# A nanobody against a tyrosine-type recombinase/integrase

The nanobody covers a largely helical surface of a tyrosine-type recombinase/integrase from the Terrabacteria group. It reaches from a polar helix near the start of the chain, across a patch of tyrosine and leucines, to a neighbouring loop. All complexes here are computer models, and the binding outcomes are predicted from them, not measured.

Target sequence, possibly a single domain: VALTKKELNKFLTLSKKDARPILYTAWHTLAYTGLRRGELLGLEWSDIDFKNKTISVSKTLFTINGKLSTQSPKTKRSARTISLDDSTVQILKEWKLEQKKLFFKHGIKSKNIIITNTKGNYFDFAHFRDELRCFLGKHKLKQFSVHSLRHTHASLLFEAGIEPKTISDRLGHSNIQTTLDMY

Starting nanobody: QVQLVESGGSLVQPGGSLRLSCAASGRTFSDNNMGWFRQAPGKEREFVAAIHFLGVVTNYADSAKGRFTLSRDNTKNTVYLQMNSLKPDDTAVYYCAASVRPRLYESAEDYDYWGQGTQVTVSS

A model of the two together, with the target as the first chain:
């Protein structure tokens, strides 16, 4: 289910005001990049080129036997570099500074992981899903899944008249029909 | 209910550069595609550039391609037009505009909100 631009902006405005900075950063980044949940949660600061405003999508977070780990995308077409808008770049820079403050405050050694839990480790998938569900309920917003933010990104680009192949490349679909089937 | 205020217009020499800004207030800026138009004396208002609210999709008039760069920063509710290699033909009042429509239209009638304009003059 895709959000309208008004629904998306209401959600992100409330999340900027009322969610923990890491959750706002994560949700905004999903909506403005179209990344898969595992790609986002596996991101490292070395994947961001702040000068050229890109994200290198080269790995995804997944769970094996209850442990989180990162692994290269299963297809070559899923590996990709995507451009970032100026707002997302600024949000990531602000989170990087806040993360450093939080790590210093709590005695946590600096880590390369962008989306971290309170102990500086990878954010758990179920916990990440539950944070969104609870936030939406608390603010009496339309229920949607983490994956809906990626759908919303693609839907808004389709509405803007962007070529399906361009959208497919950005989303990391190995087959353009996968992008078309989403719509 | 978006209010738009342009700034940065000035007198520059041919070959010079200028950065225009458009600050939005009122309703959420991030709901809108943003565009720049210009109007020279005695001519109709013409499209210069537009940027999608997601910030990664842009459209430029042929006269602007390669010389002008449009960007937006939703954290500051501001759109920027970086103009390089300015020519006397670029002399005009530059208007910022906002549209609720999904596509990046080039026609002024597709834009819902307008600023008051900022003067750019390119002369030796």
């Amino acid at each position: 289910v895709a959000l309208t631009k008004k629904e998306l902006n209401k959600f992100l405005t409330l999340s900027k005001k009322d969610a923990r900075p890491i959750l706002y950063t994560a949700w905004h980044t999903l909506a403005y990049t179209g990344l898969r949940r595992g790609e986002l949660l596996g991101l490292e600061w070395s994947d961001i080129d702040f000068k050229n405003k890109t994200i290198s999508v080269s790995k995804t977070l997944f769970t094996i036997n209850g442990k989180l780990s990162t692994q290269s995308p299963k297809t070559k077409r899923s590996a990709r570099t995507i451009s970032l808008d100026d707002s997302t770049v600024q949000i990531l820079k602000e989170w990087k500074l806040e993360q450093k403050k939080l790590f210093f405050k709590h005695g946590i050694k600096s880590k390369n992981i962008i989306i971290t839990n309170t102990k500086g480790n990878y954010f758990d998938f179920a916990h990440f899903r539950d944070e969104l569900r609870c936030f939406l309920g608390k603010h009496k917003l339309k229920q949607f899944s983490v994956h809906s933010l990626r759908h919303t990104h693609a839907s808004l680009l389709f509405e803007a008249g962007i070529e399906p192949k361009t959208i497919s490349d950005r989303l990391g679909h190995s087959n353009i029909q996968t992008t078309l089937d989403m719509y | 209910q978006v209010q738009l205020v342009e700034s940065g217009g000035s007198l520059v020499q041919p070959g010079g550069s200028l950065r225009l800004s458009c600050a939005a207030s009122g309703r959420t800026f991030s709901d809108n595609n943003m565009g720049w138009f210009r109007q020279a004396p005695g001519k109709e208002r013409e499209f210069v550039a537009a940027i999608h609210f997601l910030g990664v999709v842009t459209n430029y008039a042929d006269s602007a391609k390669g010389r002008f760069t449009l960007s937006r920063d939703n954290t500051k509710n501001t759109v920027y037009l970086q103009m390089n290699s300015l020519k006397p033909d670029d002399t005009a009042v530059y208007y910022c505009a906002a549209s609720v429509r999904p596509r990046l239209y080039e026609s002024a009638e597709d834009y819902d909100y307008w600023g008051q304009g900022t003067q750019v003059t390119v002369s030796s």

Numbering runs sequentially along each chain, with no antibody scheme. Every swap is in the binder, and each design is built from and compared with the incumbent, the best so far.

## Contacts across the three binding loops

Q: Binder Phe53 rests against target Lys5 and Leu156, and Val56 against target Leu84 and Asp85, while Val100 makes a backbone hydrogen bond with Lys5. What does F53Y/V56A/V100L do?

A: It is far less likely to bind, by the model, and finds no reliable placement. Shrinking Val56 may cost packing, though the swaps cannot be judged separately.

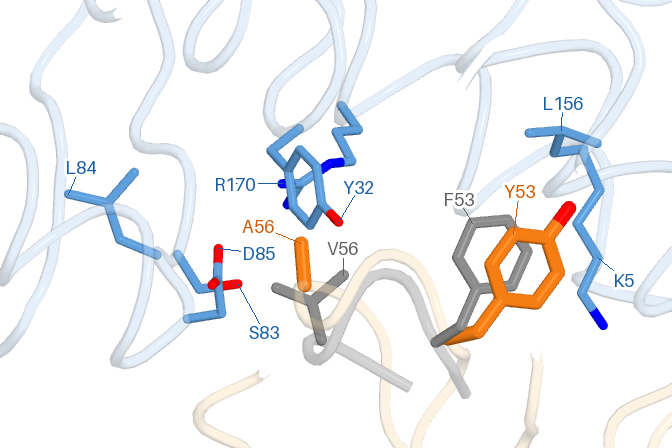
V56A and F53Y near target Lys5, Leu84, Asp85 and Leu156, with old side chains gray, new ones orange and target residues blue. These views use one predicted model apiece and draw its polar contacts as dashes; the text follows the consensus of the predictions, so the two can differ.

Q: How does S30R/D31E/L54W/R103P fare? Binder Ser30 and Asp31 hydrogen-bond to target Asn9, Asp31 also to Lys5. Leu54 nestles among target Tyr32, Leu156 and Leu157, and Arg103 meets target Ala160.

A: It scores far below the incumbent, with no dependable complex. Tryptophan may be too bulky for Leu54's place.

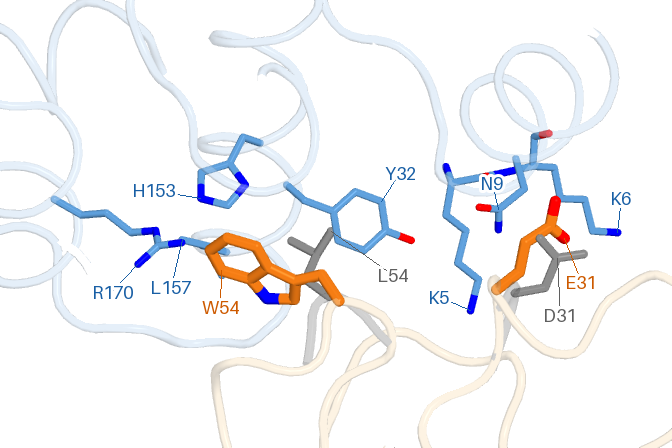
L54W and D31E laid onto the earlier pose, near target Lys5, Asn9, Tyr32 and Leu157.

Q: In CDR3, Ser99 has no lasting contact, Val100 bonds to target Lys5, and Arg103 lies against target Ala160. What about S99Y/V100I/R103E?

A: These swaps are expected to hurt badly, and the docking is uncertain. Glu103 might be repelled by target Glu159, or Tyr99 might distort the loop.

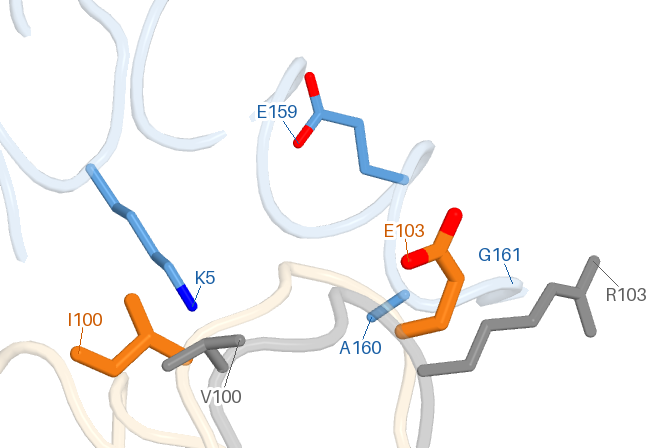
R103E and V100I laid onto the earlier pose, near target Lys5, Glu159 and Ala160.

Q: S30Y/F53W/P102Y puts large rings where Ser30 meets target Asn9, Phe53 meets target Lys5 and Leu156, and Pro102 meets target Glu159. What follows?

A: The design is expected to be a weaker binder. No trustworthy arrangement emerges, so contacts cannot explain it, though losing proline could loosen CDR3.

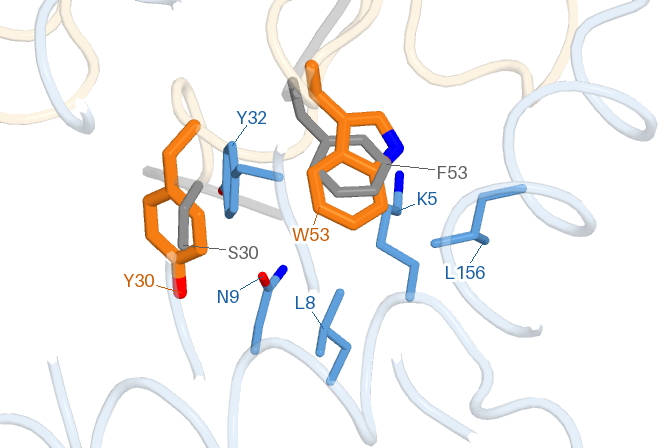
F53W and S30Y near target Lys5, Asn9, Tyr32 and Leu156.

Q: And S30R/L54I/S99G? Ser30 bonds to target Asn9, Leu54 sits in the target's tyrosine-leucine patch, and Ser99 has no steady partner.

A: It scores about level with the incumbent, which stays. Arg30 keeps a backbone bond with Asn9, touches target Leu12 and hydrogen-bonds to target Tyr24. Ile54 holds Tyr32 and Leu156 but loses Leu157, so gains and losses may cancel.

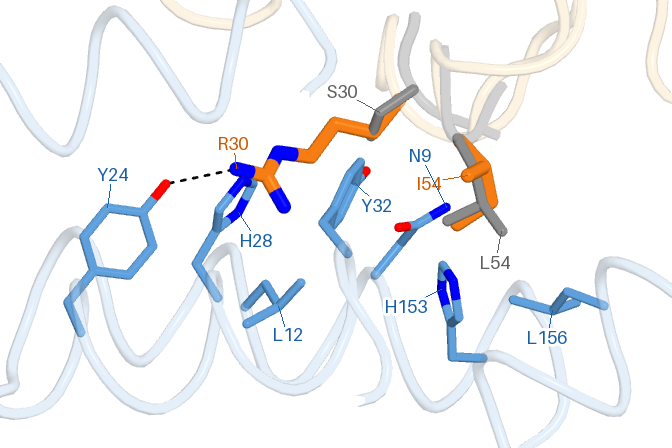
L54I and S30R near target Asn9, Leu12, Tyr24, Tyr32 and Leu156.

## CDR3 and the tip of CDR2

Q: Val100 has its backbone bond with target Lys5, and Ala108 is clear of the target. What comes of V100K/A108P?

A: This design is more likely to bind, by the model, and becomes the incumbent. Lys100 keeps the bond and binder Arg103 gains target Gly161, while Ser30 loses hydrogen bonding to Asn9. Proline may stiffen CDR3 usefully, but neither swap is tested alone.

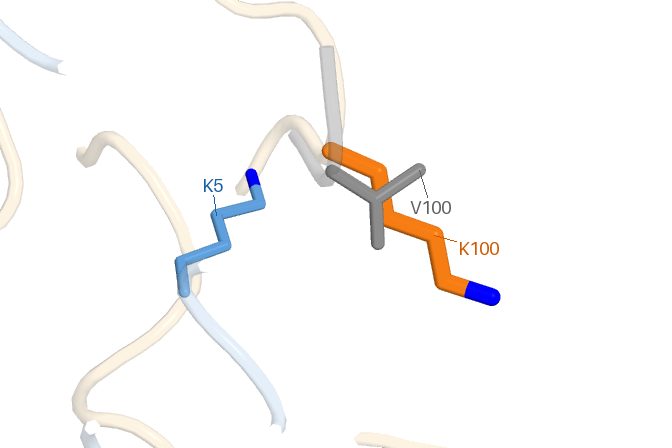
V100K beside target Lys5.

Q: What happens with L54R/V56W, given that Leu54 contacts target Tyr32, Leu156 and Leu157, and Val56 contacts target Leu84 and Asp85?

A: The model expects a much weaker binder and cannot place it with confidence. Burying a charge among leucines is probably costly, and tryptophan may crowd the target's loop.

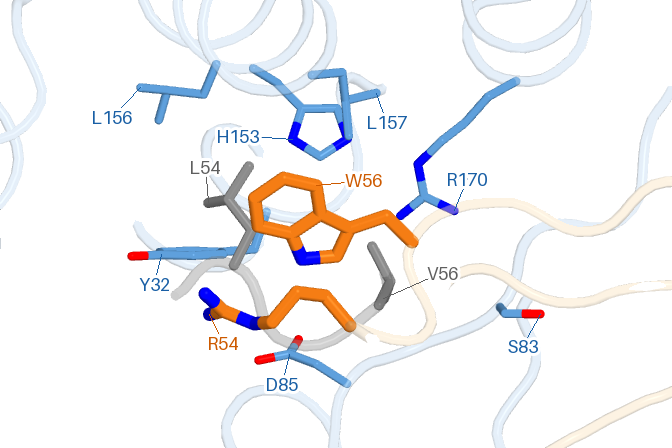
V56W and L54R near target Tyr32, Asp85, Leu156 and Leu157.

Q: Ser30 now only grazes target Asn9, Lys100 bonds to target Lys5, and Arg101 has no steady contact. How does S30Q/K100S/R101G compare?

A: It scores below the incumbent. Gln30 and Ser100 make backbone bonds with Asn9 and Lys5 respectively, and Gly101 brushes Lys5. However, binder His52 loses target Ala160 and Arg103 loses target Gly161, perhaps because glycine slackens CDR3.

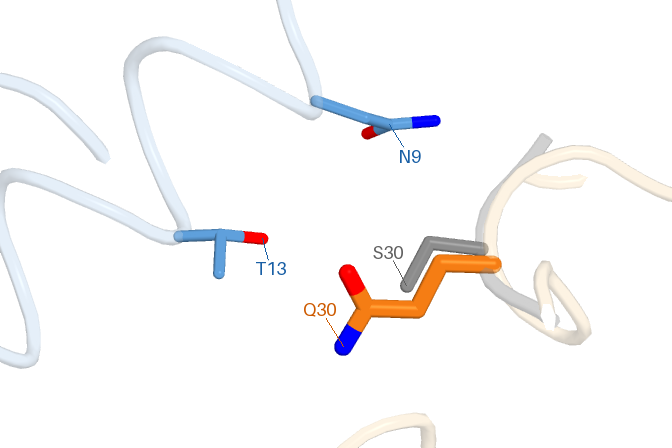
S30Q near target Asn9 and Thr13.

Q: F53L/L54I/V56S/R101K alters Phe53 on target Lys5 and Leu156, Leu54 in the target's tyrosine-leucine patch, Val56 on target Leu84 and Asp85, and the unengaged Arg101. What is the result?

A: The swaps are expected to hurt greatly. Leu53 loses Leu156, Ile54 loses Leu157, and Ser56 only skims target Ser83, Asp85 and Arg170. CDR1 regains hydrogen bonds to Asn9, but these apparently cannot replace the nonpolar packing.

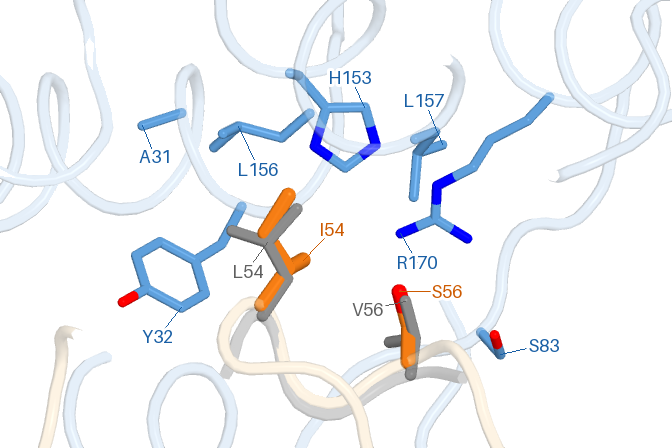
L54I and V56S near target Tyr32, Ser83, Leu156, Leu157 and Arg170.

## CDR1 and the neighbouring loops

Q: Phe29 and Arg101 have no steady contacts, Ser30 grazes target Asn9, and Asp31 lies against target Lys5 with a backbone bond. What does F29D/S30D/D31V/R101N bring?

A: The design is expected to be a stronger binder and takes over as incumbent. Asp29 and Val31 both make backbone bonds with Lys5, while Lys100 loses its own. Asp30 and Asn101 have no steady partner. A more acidic CDR1 may suit the lysine-rich target helix, although no salt bridge appears.

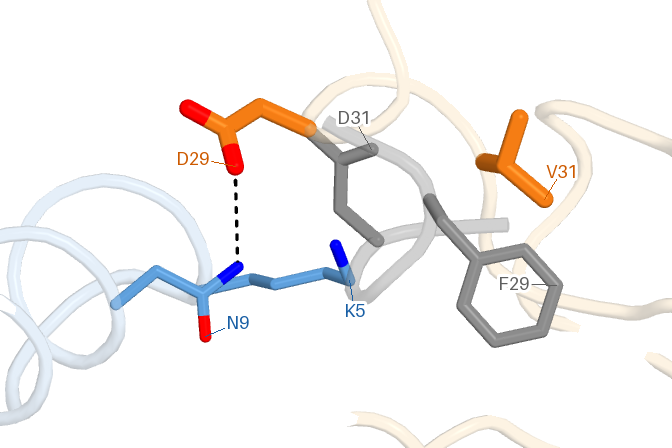
D31V and F29D near target Lys5 and Asn9, with the old binder laid onto the new pose.

Q: Phe53 spans target Lys5 and Leu156, and Val56 covers target Ser83, Leu84 and Asp85. What is the effect of F53T/V56G?

A: Binding is far less likely, by the model, and no convincing complex forms. Both swaps remove nonpolar surface, probably leaving gaps.

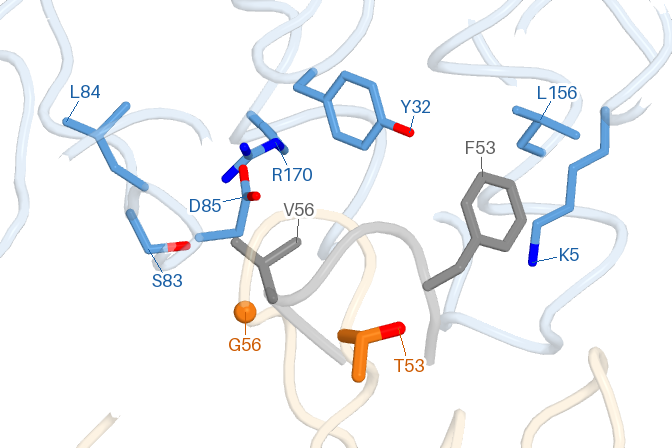
V56G and F53T near target Lys5, Leu84, Asp85 and Leu156.

Q: Where does D29E/L54S/R103Y land? Asp29 bonds to target Lys5, Leu54 touches target Tyr32, His153, Leu156 and Leu157, and Arg103 lies on target Ala160 and Gly161.

A: It scores far below the incumbent, with its position unresolved. A plausible cause is that small, polar serine cannot fill Leu54's place.

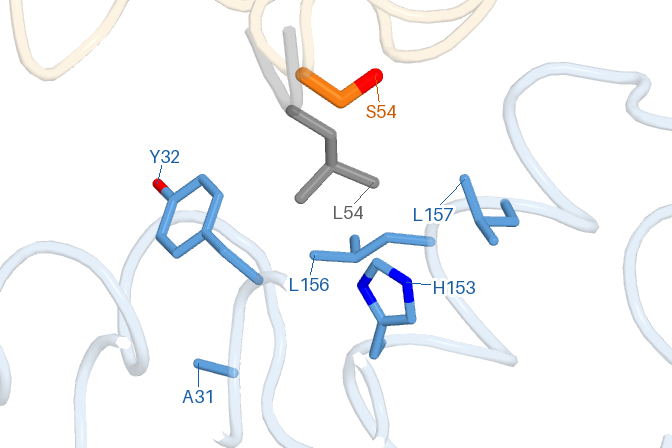
L54S near target Tyr32, His153, Leu156 and Leu157.

Q: Phe53 meets target Lys5 and Leu156, Gly55 brushes target Asp85, and Val57 leans on target Ile162. What about F53I/G55L/V57T?

A: A much weaker binder is predicted, without a credible docking. The lost ring, a side chain forced into a glycine turn, or a hydroxyl beside Ile162 could each contribute.

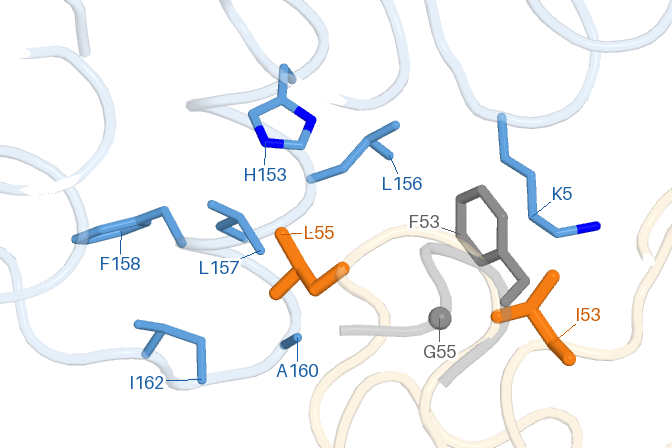
G55L and F53I laid onto the earlier pose, near target Lys5, Leu156, Leu157 and Ile162.

Q: D29F/V56I/K100V/P108A restores three starting residues and enlarges Val56, which covers target Ser83, Leu84 and Asp85. Asp29 bonds to target Lys5, while Lys100 and Pro108 lack steady contacts. How does it do?

A: The combination is expected to hurt. Phe29 loses the Lys5 bond, Val100 regains one, and Ile56 trades Ser83 for target Arg170. Undoing earlier swaps may explain the drop, so isoleucine cannot be singled out.

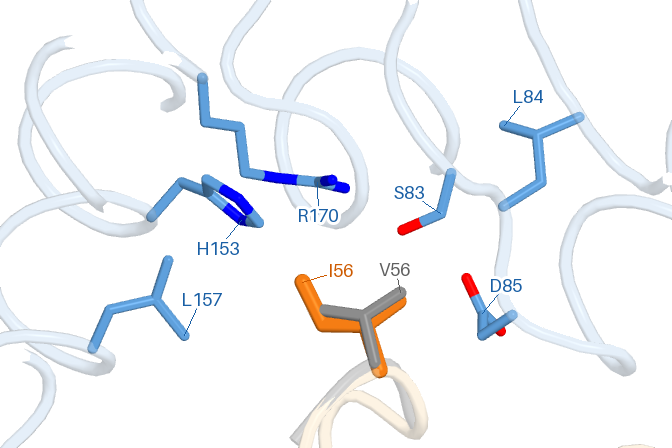
V56I near target Ser83, Leu84, Asp85 and Arg170.

## The outer stretch of CDR3

Q: Binder Leu104, Tyr105 and Glu106 make no steady contact with the target. What does L104I/Y105G/E106T do?

A: It scores above the incumbent and replaces it. The new residues also stay off the target, so contacts do not explain the gain. A change in loop shape is possible.

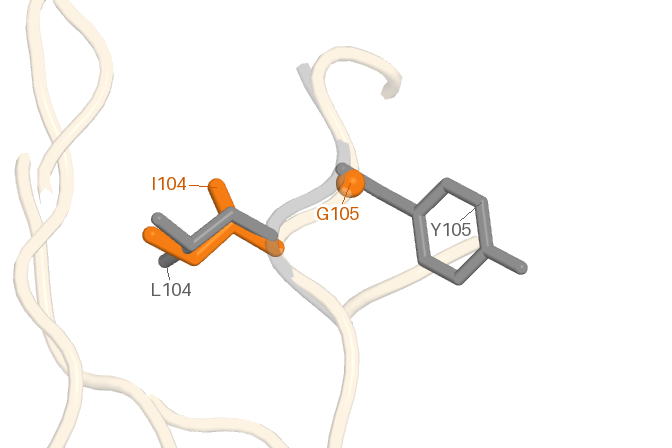
L104I and Y105G, with no target residue close enough to be drawn.

## CDR2 and the tyrosine-leucine patch

Q: Leu54 still lies among target Tyr32, Leu156 and Leu157, and Val56 on target Leu84 and Asp85. How does L54R/V56Y compare?

A: It is much less likely to bind, by the model, and has no reliable placement. As before, charge at 54 combined with bulk at 56 seems a poor fit.

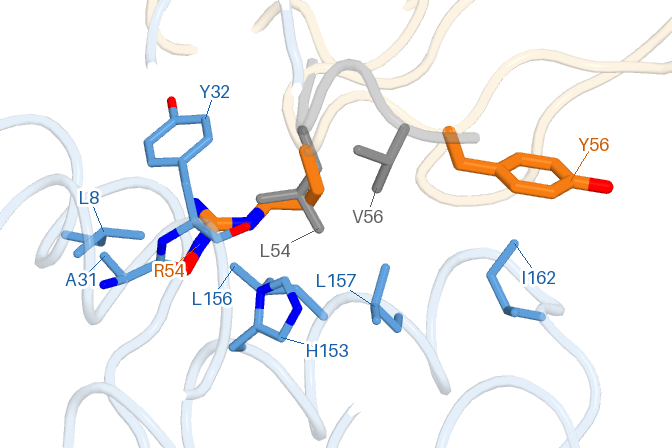
L54R and V56Y near target Tyr32, Leu156, Leu157 and Ile162.

Q: What if the same two residues, with the same contacts, receive L54Y/V56D?

A: This scores far below the incumbent. The binder shifts, and Tyr54 loses Tyr32 while reaching target Ala160. Asp56 makes a backbone bond with target Ser83 but, like binder Asp73, sits close to target Asp86. Binder Asp29, Val31 and Phe53 all lose Lys5. Charge repulsion and a poorly seated ring are likely causes.

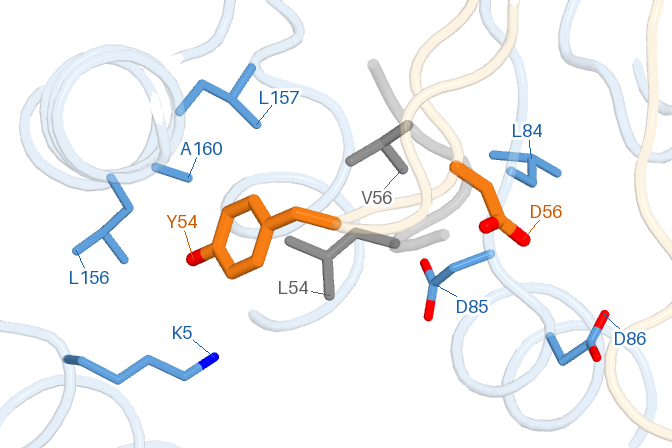
L54Y and V56D near target Asp85, Asp86, Leu156 and Leu157, with the old binder laid onto the new pose.

Q: Phe53 rests on target Lys5 and Leu156, and Arg103 on target Ala160 and Gly161. What comes of F53W/R103G?

A: Predicted binding is about unchanged, and the incumbent stays. Trp53 keeps both contacts and adds target Tyr32, and binder Asn32 hydrogen-bonds to Lys5. Gly103 only skims target Glu159 and Ala160, and Pro102 loses Glu159. The larger ring may offset the reduced CDR3 packing.

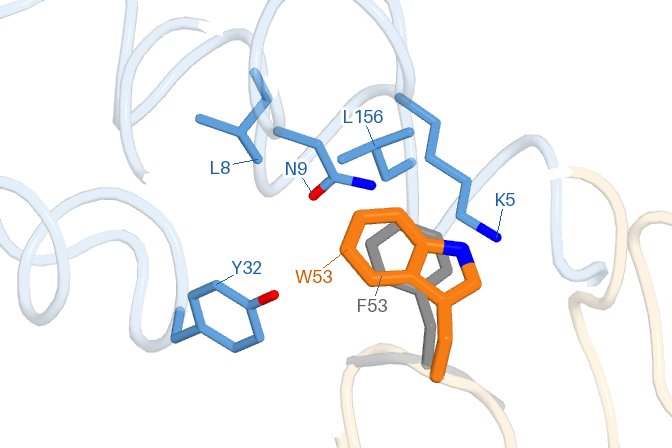
F53W near target Lys5, Tyr32 and Leu156.

## The whole interface

The best design carries F29D/S30D/D31V/V100K/R101N/L104I/Y105G/E106T/A108P. It scores far above the starting nanobody, and its modelled interface is confident.

Final nanobody: QVQLVESGGSLVQPGGSLRLSCAASGRTDDVNNMGWFRQAPGKEREFVAAIHFLGVVTNYADSAKGRFTLSRDNTKNTVYLQMNSLKPDDTAVYYCAASKNPRIGTSPEDYDYWGQGTQVTVSS

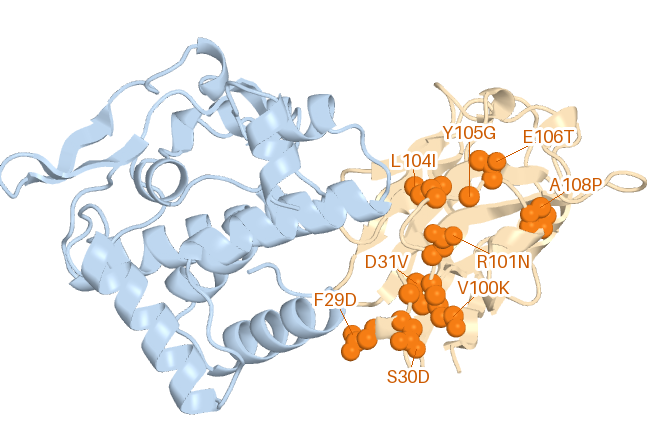
The final complex, with the target pale blue, the binder pale orange and side chains that differ from the start as orange spheres.

The predictions favor keeping the nonpolar core of CDR2. Binder position 53 suits an aromatic ring across target Lys5 and Leu156. Position 54 suits leucine among target Tyr32, Leu156 and Leu157, with isoleucine tolerated in one combination. Val56 covers target Leu84 and Asp85, Val57 meets target Ile162, and His52 meets target Ala160.

Around that core, the favored design holds target Lys5 through backbone bonds from Asp29 and Val31, with Asn32 alongside. Pro102 and Arg103 cover target Glu159 to Gly161, though the arginine is not indispensable. Every predicted gain comes from grouped swaps in CDR1 or CDR3, many outside direct contact.

Although these swaps are only tested in combination, the predictions argue against losing the ring at 53, placing charged, polar or bulky aromatic residues at 54, and shrinking 56, making it aromatic or giving it a negative charge near target Asp86.